Engineer: The target is the small ribosomal subunit protein bS6m, from leotiomyceta, and the binder is a nanobody.

Target sequence: MLYELIGVVRPGRPQEVKEIVLTAGQTILRGGGVIRDIANWGVFMLPRSATRSQMRYHEGHYFVLRYDSGVDAQRSLREALRLDPRVIRSSTVKLGDGKLESLSKLGKIRWATAGKDRELM

Starting nanobody: QWQLVESGGGLVQAGGSLRLSCTASGFTSPIWAMGWYRQTAGNEREWVAWIFSDGNTNYADSVKGRFTISRDNAKNTVYLQMNSLKPEDTAVYYCAAVELRPASIIMHTYWGQGTPVTVSS

Modelled complex:
């Protein structure tokens, strides 16, 4: 299954974002999944302030992770992010299922698209 | 100009052994992880094993105890020693490499062309 995760990390400490992203990557790979790409969006205002671990945040550091995995690895990743006090928010959507046919075929053509540089969206 | 060059595939009798190798070259950023996937016609790609740059390994349950992944970091080469081969191991084996661009926290997965392995009963 192809998933897209948007993670929002507390701002001001880029090393924390790196650690979280690397751990997410390991979780996916150890579950037999594939990292399609990870993009670092940077710090943005939250649409609404959020409280995490007794701290209120008005900004967050966004990253986007696109990956293929089974249900167990996807669940493990979501749980790990939910429990991490440095993560203000995370949300995951399933891609390619019931959507445009080009999205549903991305998982099978990945070796054909390997090596392309990706820009942040 | 990046390349992933696989070798070592072929025909082997059940119970036999093969060693696959994959050399990464032309990457401008560090290779964070290297691994193997396999695919039979009409099926999704199946994960086999990963090795991370720190030497940690992980295996699919179907190959644990029979396959060993190893890495020569100086040569950016990964090996898959496949022992006690079964007809079910017949597939095209793909090398994968995850490039990490650490300053921008970007990851991409790159794929080799595949090397066929046939295990005859």
């Amino acid at each position: 299954m192809l998933y897209e995760l948007i993670g929002v990390v507390r701002p001001g400490r880029p090393q924390e974002v790196k650690e979280i992203v690397l751990t997410a990557g390991q979780t996916i790979l150890r579950g037999g999944g594939v990292i399609r790409d990870i993009a670092n969006w940077g710090v943005f205002m939250l649409p609404r302030s959020a409280t995490r671990s007794q701290m209120r945040y008005h900004e967050g550091h966004y990253f986007v992770l696109r990956y293929d995995s089974g249900v167990d690895a996807q669940r493990s990743l979501r749980e790990a992010l939910r429990l991490d006090p440095r993560v203000i928010r995370s949300s995951t959507v399933k891609l390619g299922d019931g959507k445009l046919e080009s999205l549903s075929k991305l998982g099978k053509i990945r070796w054909a698209t390997a090596g392309k540089d990706r820009e942040l969206m | 100009q990046w390349q992933l060059v696989e070798s070592g595939g072929g025909l082997v009798q059940a119970g036999g052994s093969l060693r696959l190798s994959c050399t990464a070259s032309g990457f401008t950023s560090p290779i964070w992880a290297m691994g193997w996937y396999r695919q039979t016609a009409g099926n999704e790609r199946e994960w086999v094993a990963w090795i991370f740059s720190d030497g940690n390994t992980n295996y699919a349950d179907s190959v644990k105890g029979r396959f060993t992944i190893s890495r020569d970091n100086a040569k950016n080469t990964v090996y898959l020693q496949m022992n006690s081969l079964k007809p079910e191991d017949t597939a095209v084996y793909y090398c994968a490499a995850v490039e990490l661009r650490p300053a921008s926290i970007i990851m991409h997965t790159y794929w080799g062309q595949g090397t066929p392995v046939t295990v005859s009963s």

What does the site look like?

Analyst: Every structure and effect here is predicted, and none comes from measurement. Numbering runs sequentially along each chain. The target offers a helix face, including V17, K18, V21, L22, L29 and R30, then a short loop and a strand from V34 to N40. The binder's CDR1 and CDR2 meet the helix, its framework covers the loop and V34, and CDR3 spans helix and strand.

Engineer: The first mutant pairs N56S in CDR2 with I106T in CDR3. N56 only brushes target R30, and I106 grazes target I38. Should I expect the pair to leave binding intact, or change it?

Analyst: Change it, for the better, by prediction, so this becomes the current lead. The pose shifts, S56 still brushes R30, and T106 lightly meets target I38, A39 and N40. Smaller polar side chains may let the binder settle differently, but neither edit can be credited alone.

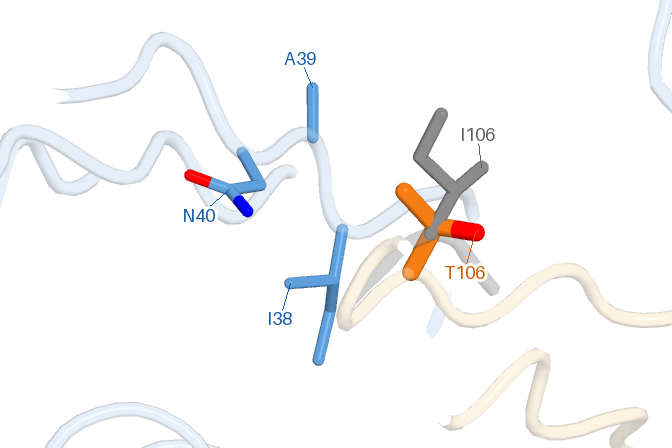
Binder edit I106T beside target I38, A39 and N40, with the old side chain gray, the new one orange and target residues blue. Each close-up shows one of several predicted models, with close polar atoms joined by dashes; a bond that most other predictions lack is treated as absent in the text.

Engineer: In CDR3, I105 rests against target V17, K18, V21 and N40. Estimate whether I105V improves, impairs, or maintains binding.

Analyst: It likely maintains predicted binding, and the current lead stays. In a shifted pose, valine keeps K18 and V21. It branches at the beta carbon like isoleucine, which may preserve enough of the hydrophobic fit.

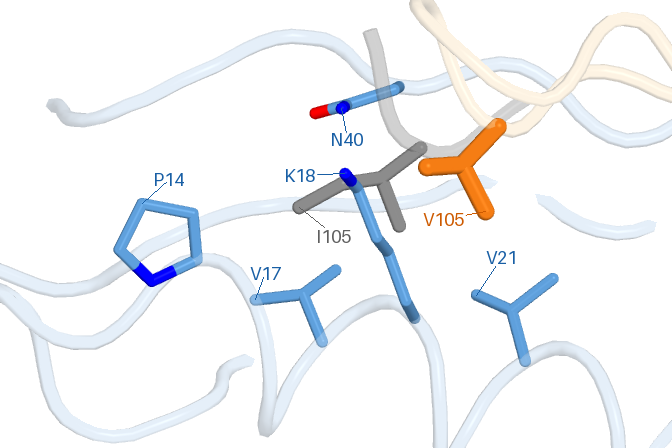
Binder edit I105V with target P14, V17, K18, V21 and N40.

Engineer: P30 in CDR1 has no lasting contact with the target. Is P30L a help, a hindrance, or neither?

Analyst: A predicted help, and it joins the current lead. Leucine makes no stable contact either. Elsewhere, binder E44 and R45 gain packing against target K99 and L100 respectively, while binder M107 loses target L22. Replacing a rigid proline may let CDR1 relax, but local contacts don't explain the gain.

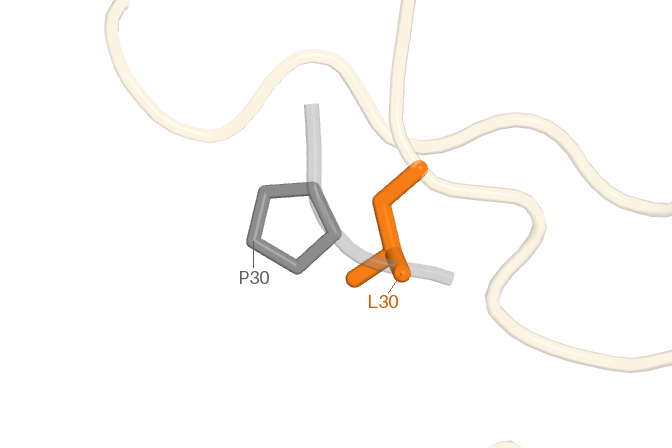
Binder edit P30L, with no target residue near enough to draw.

Engineer: A33, also in CDR1, just reaches target L29. Does A33L leave binding unchanged?

Analyst: No, predicted binding drops sharply, so alanine stays. The mutant cannot be placed reliably on the target, leaving its contacts unknown. Binder W32, W50 and F52 already surround L29, so there may be no room for leucine.

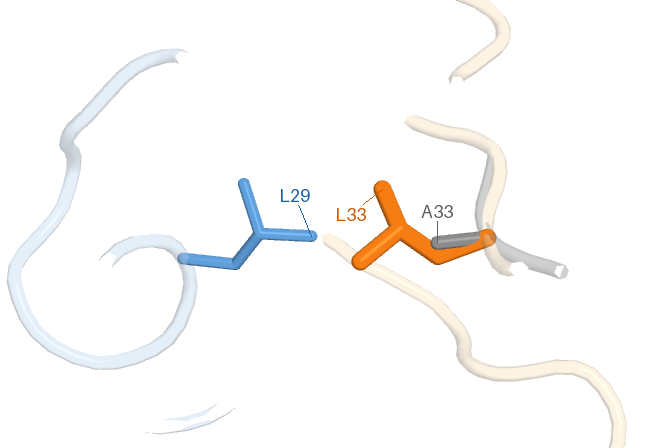
Binder edit A33L, laid onto the earlier design's pose, beside target L29.

Engineer: The binder's L100, in CDR3, lies against target L22. Give a verdict on L100Y: tighter, looser, or the same?

Analyst: Tighter, as modelled, and the current lead now carries it. Tyrosine still lies against L22, although binder E44 loses target K99. A broad aromatic ring probably covers that hydrophobic side chain better.

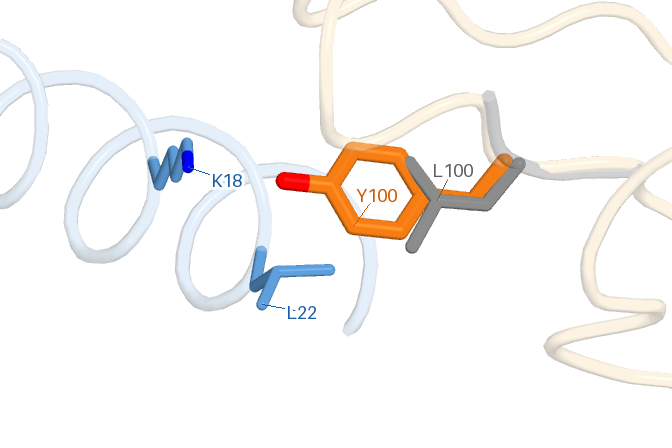
Binder edit L100Y with target K18 and L22.

Engineer: P102Y and I105E come together in CDR3. P102 grazes target K18, while I105 sits against V17, K18, V21 and N40. Tell me whether this mutant gains or loses affinity.

Analyst: It loses a great deal of predicted affinity, and neither edit is kept. The pose moves, Y102 leans on K18, and E105 contacts and hydrogen-bonds to N40 but gives up the helix. Putting a charge beside the target's valines is a plausible cause, though the tyrosine could contribute.

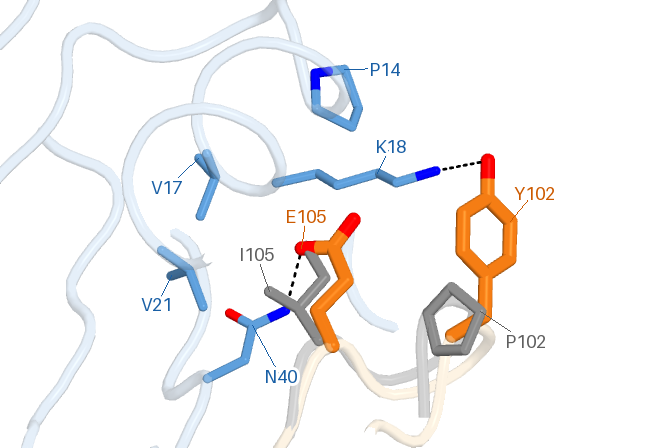
Binder edits I105E and P102Y with target P14, V17, K18, V21 and N40.

Engineer: I105L puts an isomer in place of the isoleucine touching those same residues. Should I expect binding to stay intact, or change?

Analyst: Expect a change for the worse, so isoleucine stays. Leucine retains target V17, K18 and N40 but loses V21, which valine keeps. That suggests the position of the branch matters as well as hydrophobicity.

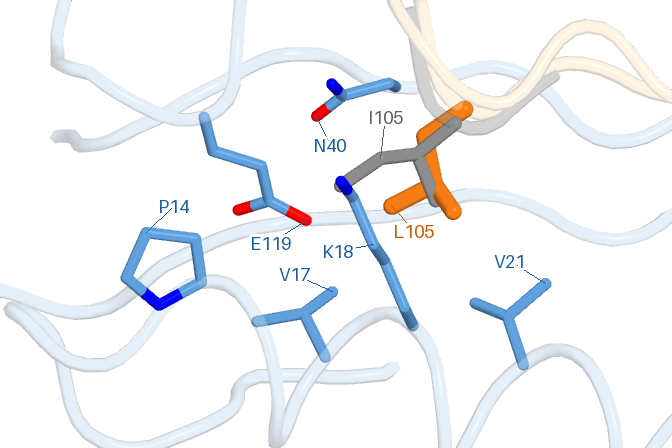
Binder edit I105L with target P14, V17, K18, V21, N40 and E119.

Engineer: In CDR3, Y100 covers target L22, and H108 hydrogen-bonds to the backbone of target R36. Estimate whether Y100G with H108T improves, impairs, or maintains binding.

Analyst: The pair is predicted to impair it severely, and the current lead stands. No trustworthy pose emerges. Glycine removes the ring and makes the loop more flexible, which could explain the loss, but this mutant cannot separate the edits.

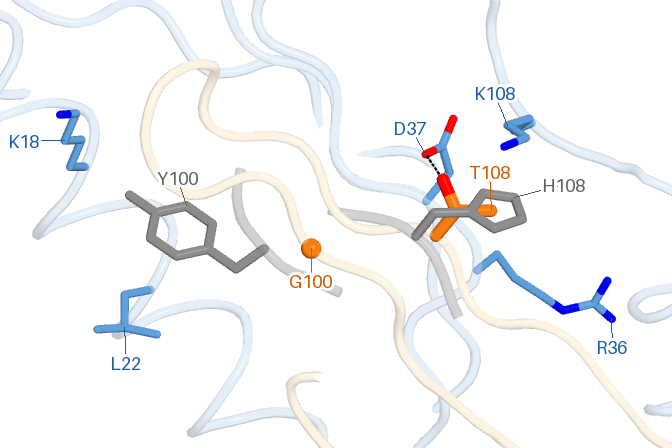
Binder edits H108T and Y100G with target K18, L22, R36, D37 and K108.

Engineer: Y100K replaces that ring on target L22 with lysine. A help, a hindrance, or neither?

Analyst: A large hindrance in the prediction, so tyrosine stays. Lysine still reaches L22, but the pose shifts. Binder T109 gains packing on target V34, and binder S104 loses its backbone hydrogen bond to target N40. A flexible, charged chain is probably a poor cover for leucine.

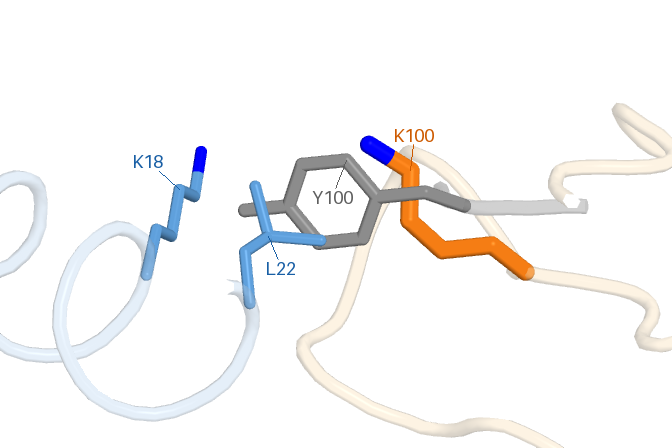
Binder edit Y100K with target K18 and L22.

Engineer: H108K replaces the histidine bonded to the backbone of target R36. Does it leave binding unchanged?

Analyst: Yes, computed binding is about the same, and the current lead keeps histidine. Lysine only skims target R36 and D37, so that hydrogen bond seems to contribute little.

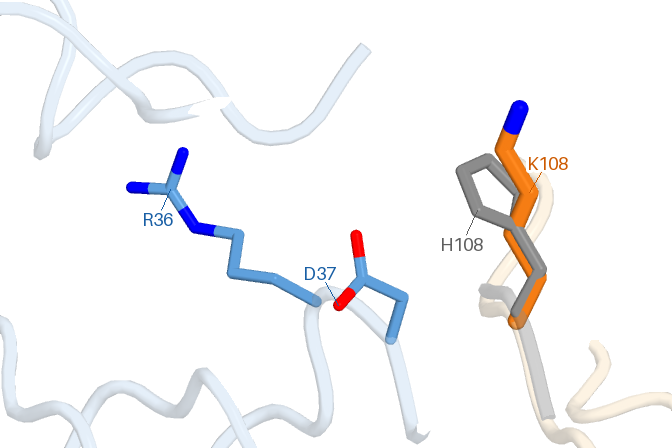
Binder edit H108K with target R36 and D37.

Engineer: Binder P102 makes only glancing contact with target K18. Is P102T tighter, looser, or the same?

Analyst: About the same, as modelled, and it is not carried forward. Threonine meets K18 just as faintly, and the loop apparently does not depend on proline's rigidity here.

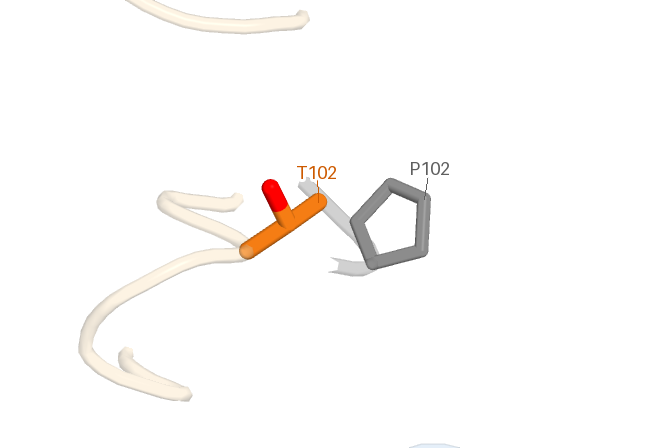
Binder edit P102T, with no target residue close enough to draw.

Engineer: I105F puts a ring where isoleucine meets target V17, K18, V21 and N40. Does this mutant gain or lose affinity?

Analyst: It loses predicted affinity and is set aside. In a shifted pose, phenylalanine lies against target P14, V17 and K18, giving up V21 and N40, while binder Y100 gains K18. The ring may be too bulky to sit between helix and strand.

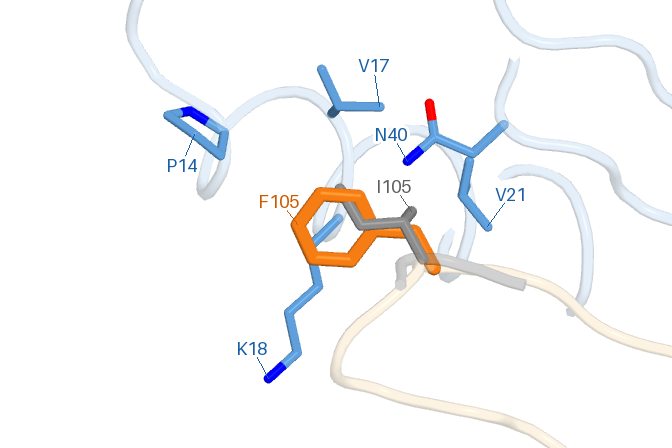
Binder edit I105F with target P14, V17, K18, V21 and N40.

Engineer: S104 in CDR3 makes a backbone hydrogen bond to target N40. Should I expect S104R to leave binding intact, or change it?

Analyst: Expect it to stay about intact, with no change of lead. The pose moves but the bond persists, presumably because it does not rely on the serine side chain.

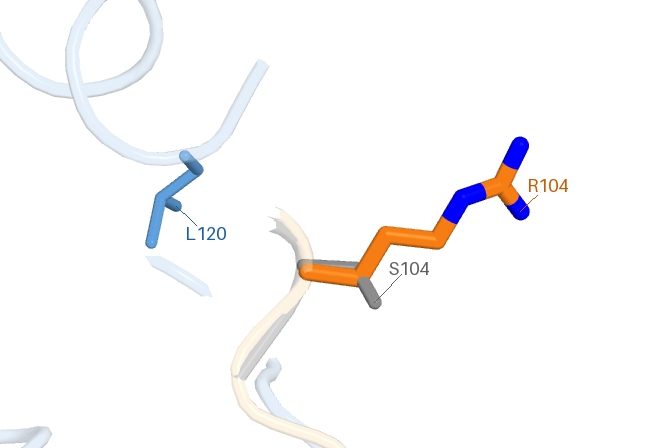
Binder edit S104R with target L120.

Engineer: S104D puts a negative charge on that same partner of target N40. Estimate whether it improves, impairs, or maintains binding.

Analyst: It likely maintains modelled binding, and serine stays. The backbone bond again survives a shift in pose. Tolerance of either charge suggests that this side chain matters little.

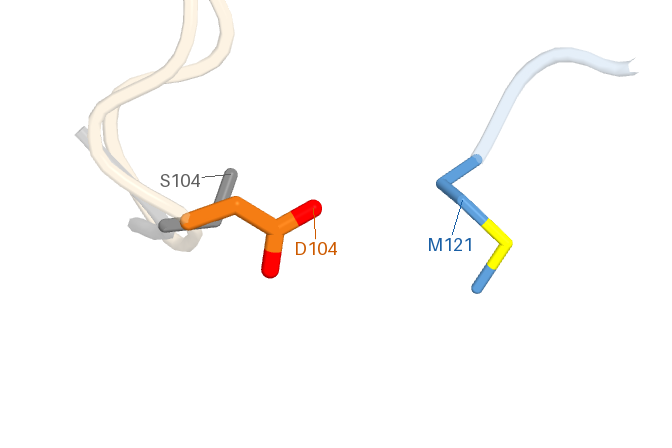
Binder edit S104D beside target M121, with the old binder laid onto the new pose.

Engineer: Y100S keeps a hydroxyl but removes the ring resting on target L22. Is it a help, a hindrance, or neither?

Analyst: A major predicted hindrance, so the current lead stands. Serine scarcely reaches L22. Together with the leucine, lysine and glycine mutants, this suggests that the position needs a broad hydrophobic surface.

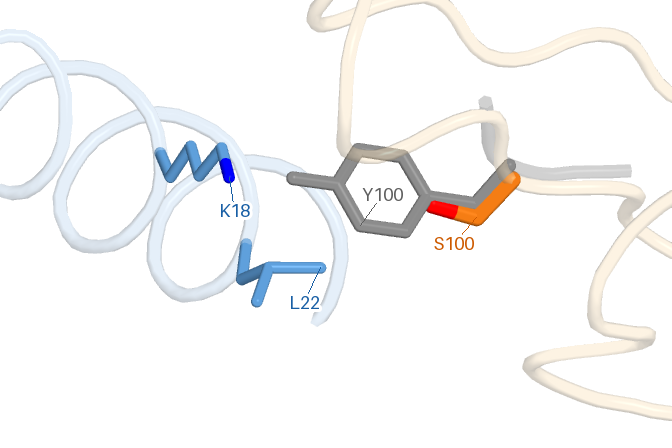
Binder edit Y100S with target K18 and L22.

Engineer: Which design comes out best overall?

Analyst: The one carrying P30L, N56S, L100Y and I106T. It is predicted to bind far better than the start, with a confidently modelled interface.

Final nanobody: QWQLVESGGGLVQAGGSLRLSCTASGFTSLIWAMGWYRQTAGNEREWVAWIFSDGSTNYADSVKGRFTISRDNAKNTVYLQMNSLKPEDTAVYYCAAVEYRPASITMHTYWGQGTPVTVSS

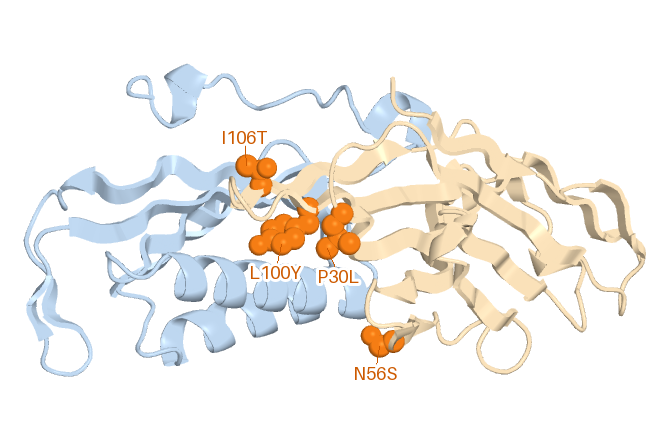
The whole final complex, with the target pale blue, the binder pale orange and side chains that differ from the start as orange spheres.

Engineer: What does this target want from a binder?

Analyst: The predictions favor hydrophobic cover for its helix. Binder W32, W50 and F52 gather around target L29, while S56 hydrogen-bonds to target R30 in the final design. Framework Y37, W47 and W111 cover target G32 to V34. CDR3 follows the strand, where binder M107 pairs backbones with target I38 and lies against L22 and I35, and binder T109 bonds to the backbone of I35. Most of these binder residues are never varied, so their importance is inferred from contacts.

Among the edited binder positions, the predictions favor tyrosine at 100, a beta-branched hydrophobic residue at 105, small alanine at 33, leucine at 30, and S56 with T106 as a pair. Positions 102, 104 and 108 tolerate the single edits tried. They argue against bulk at 33, small or charged residues at 100, and leucine, phenylalanine or probably a charge at 105.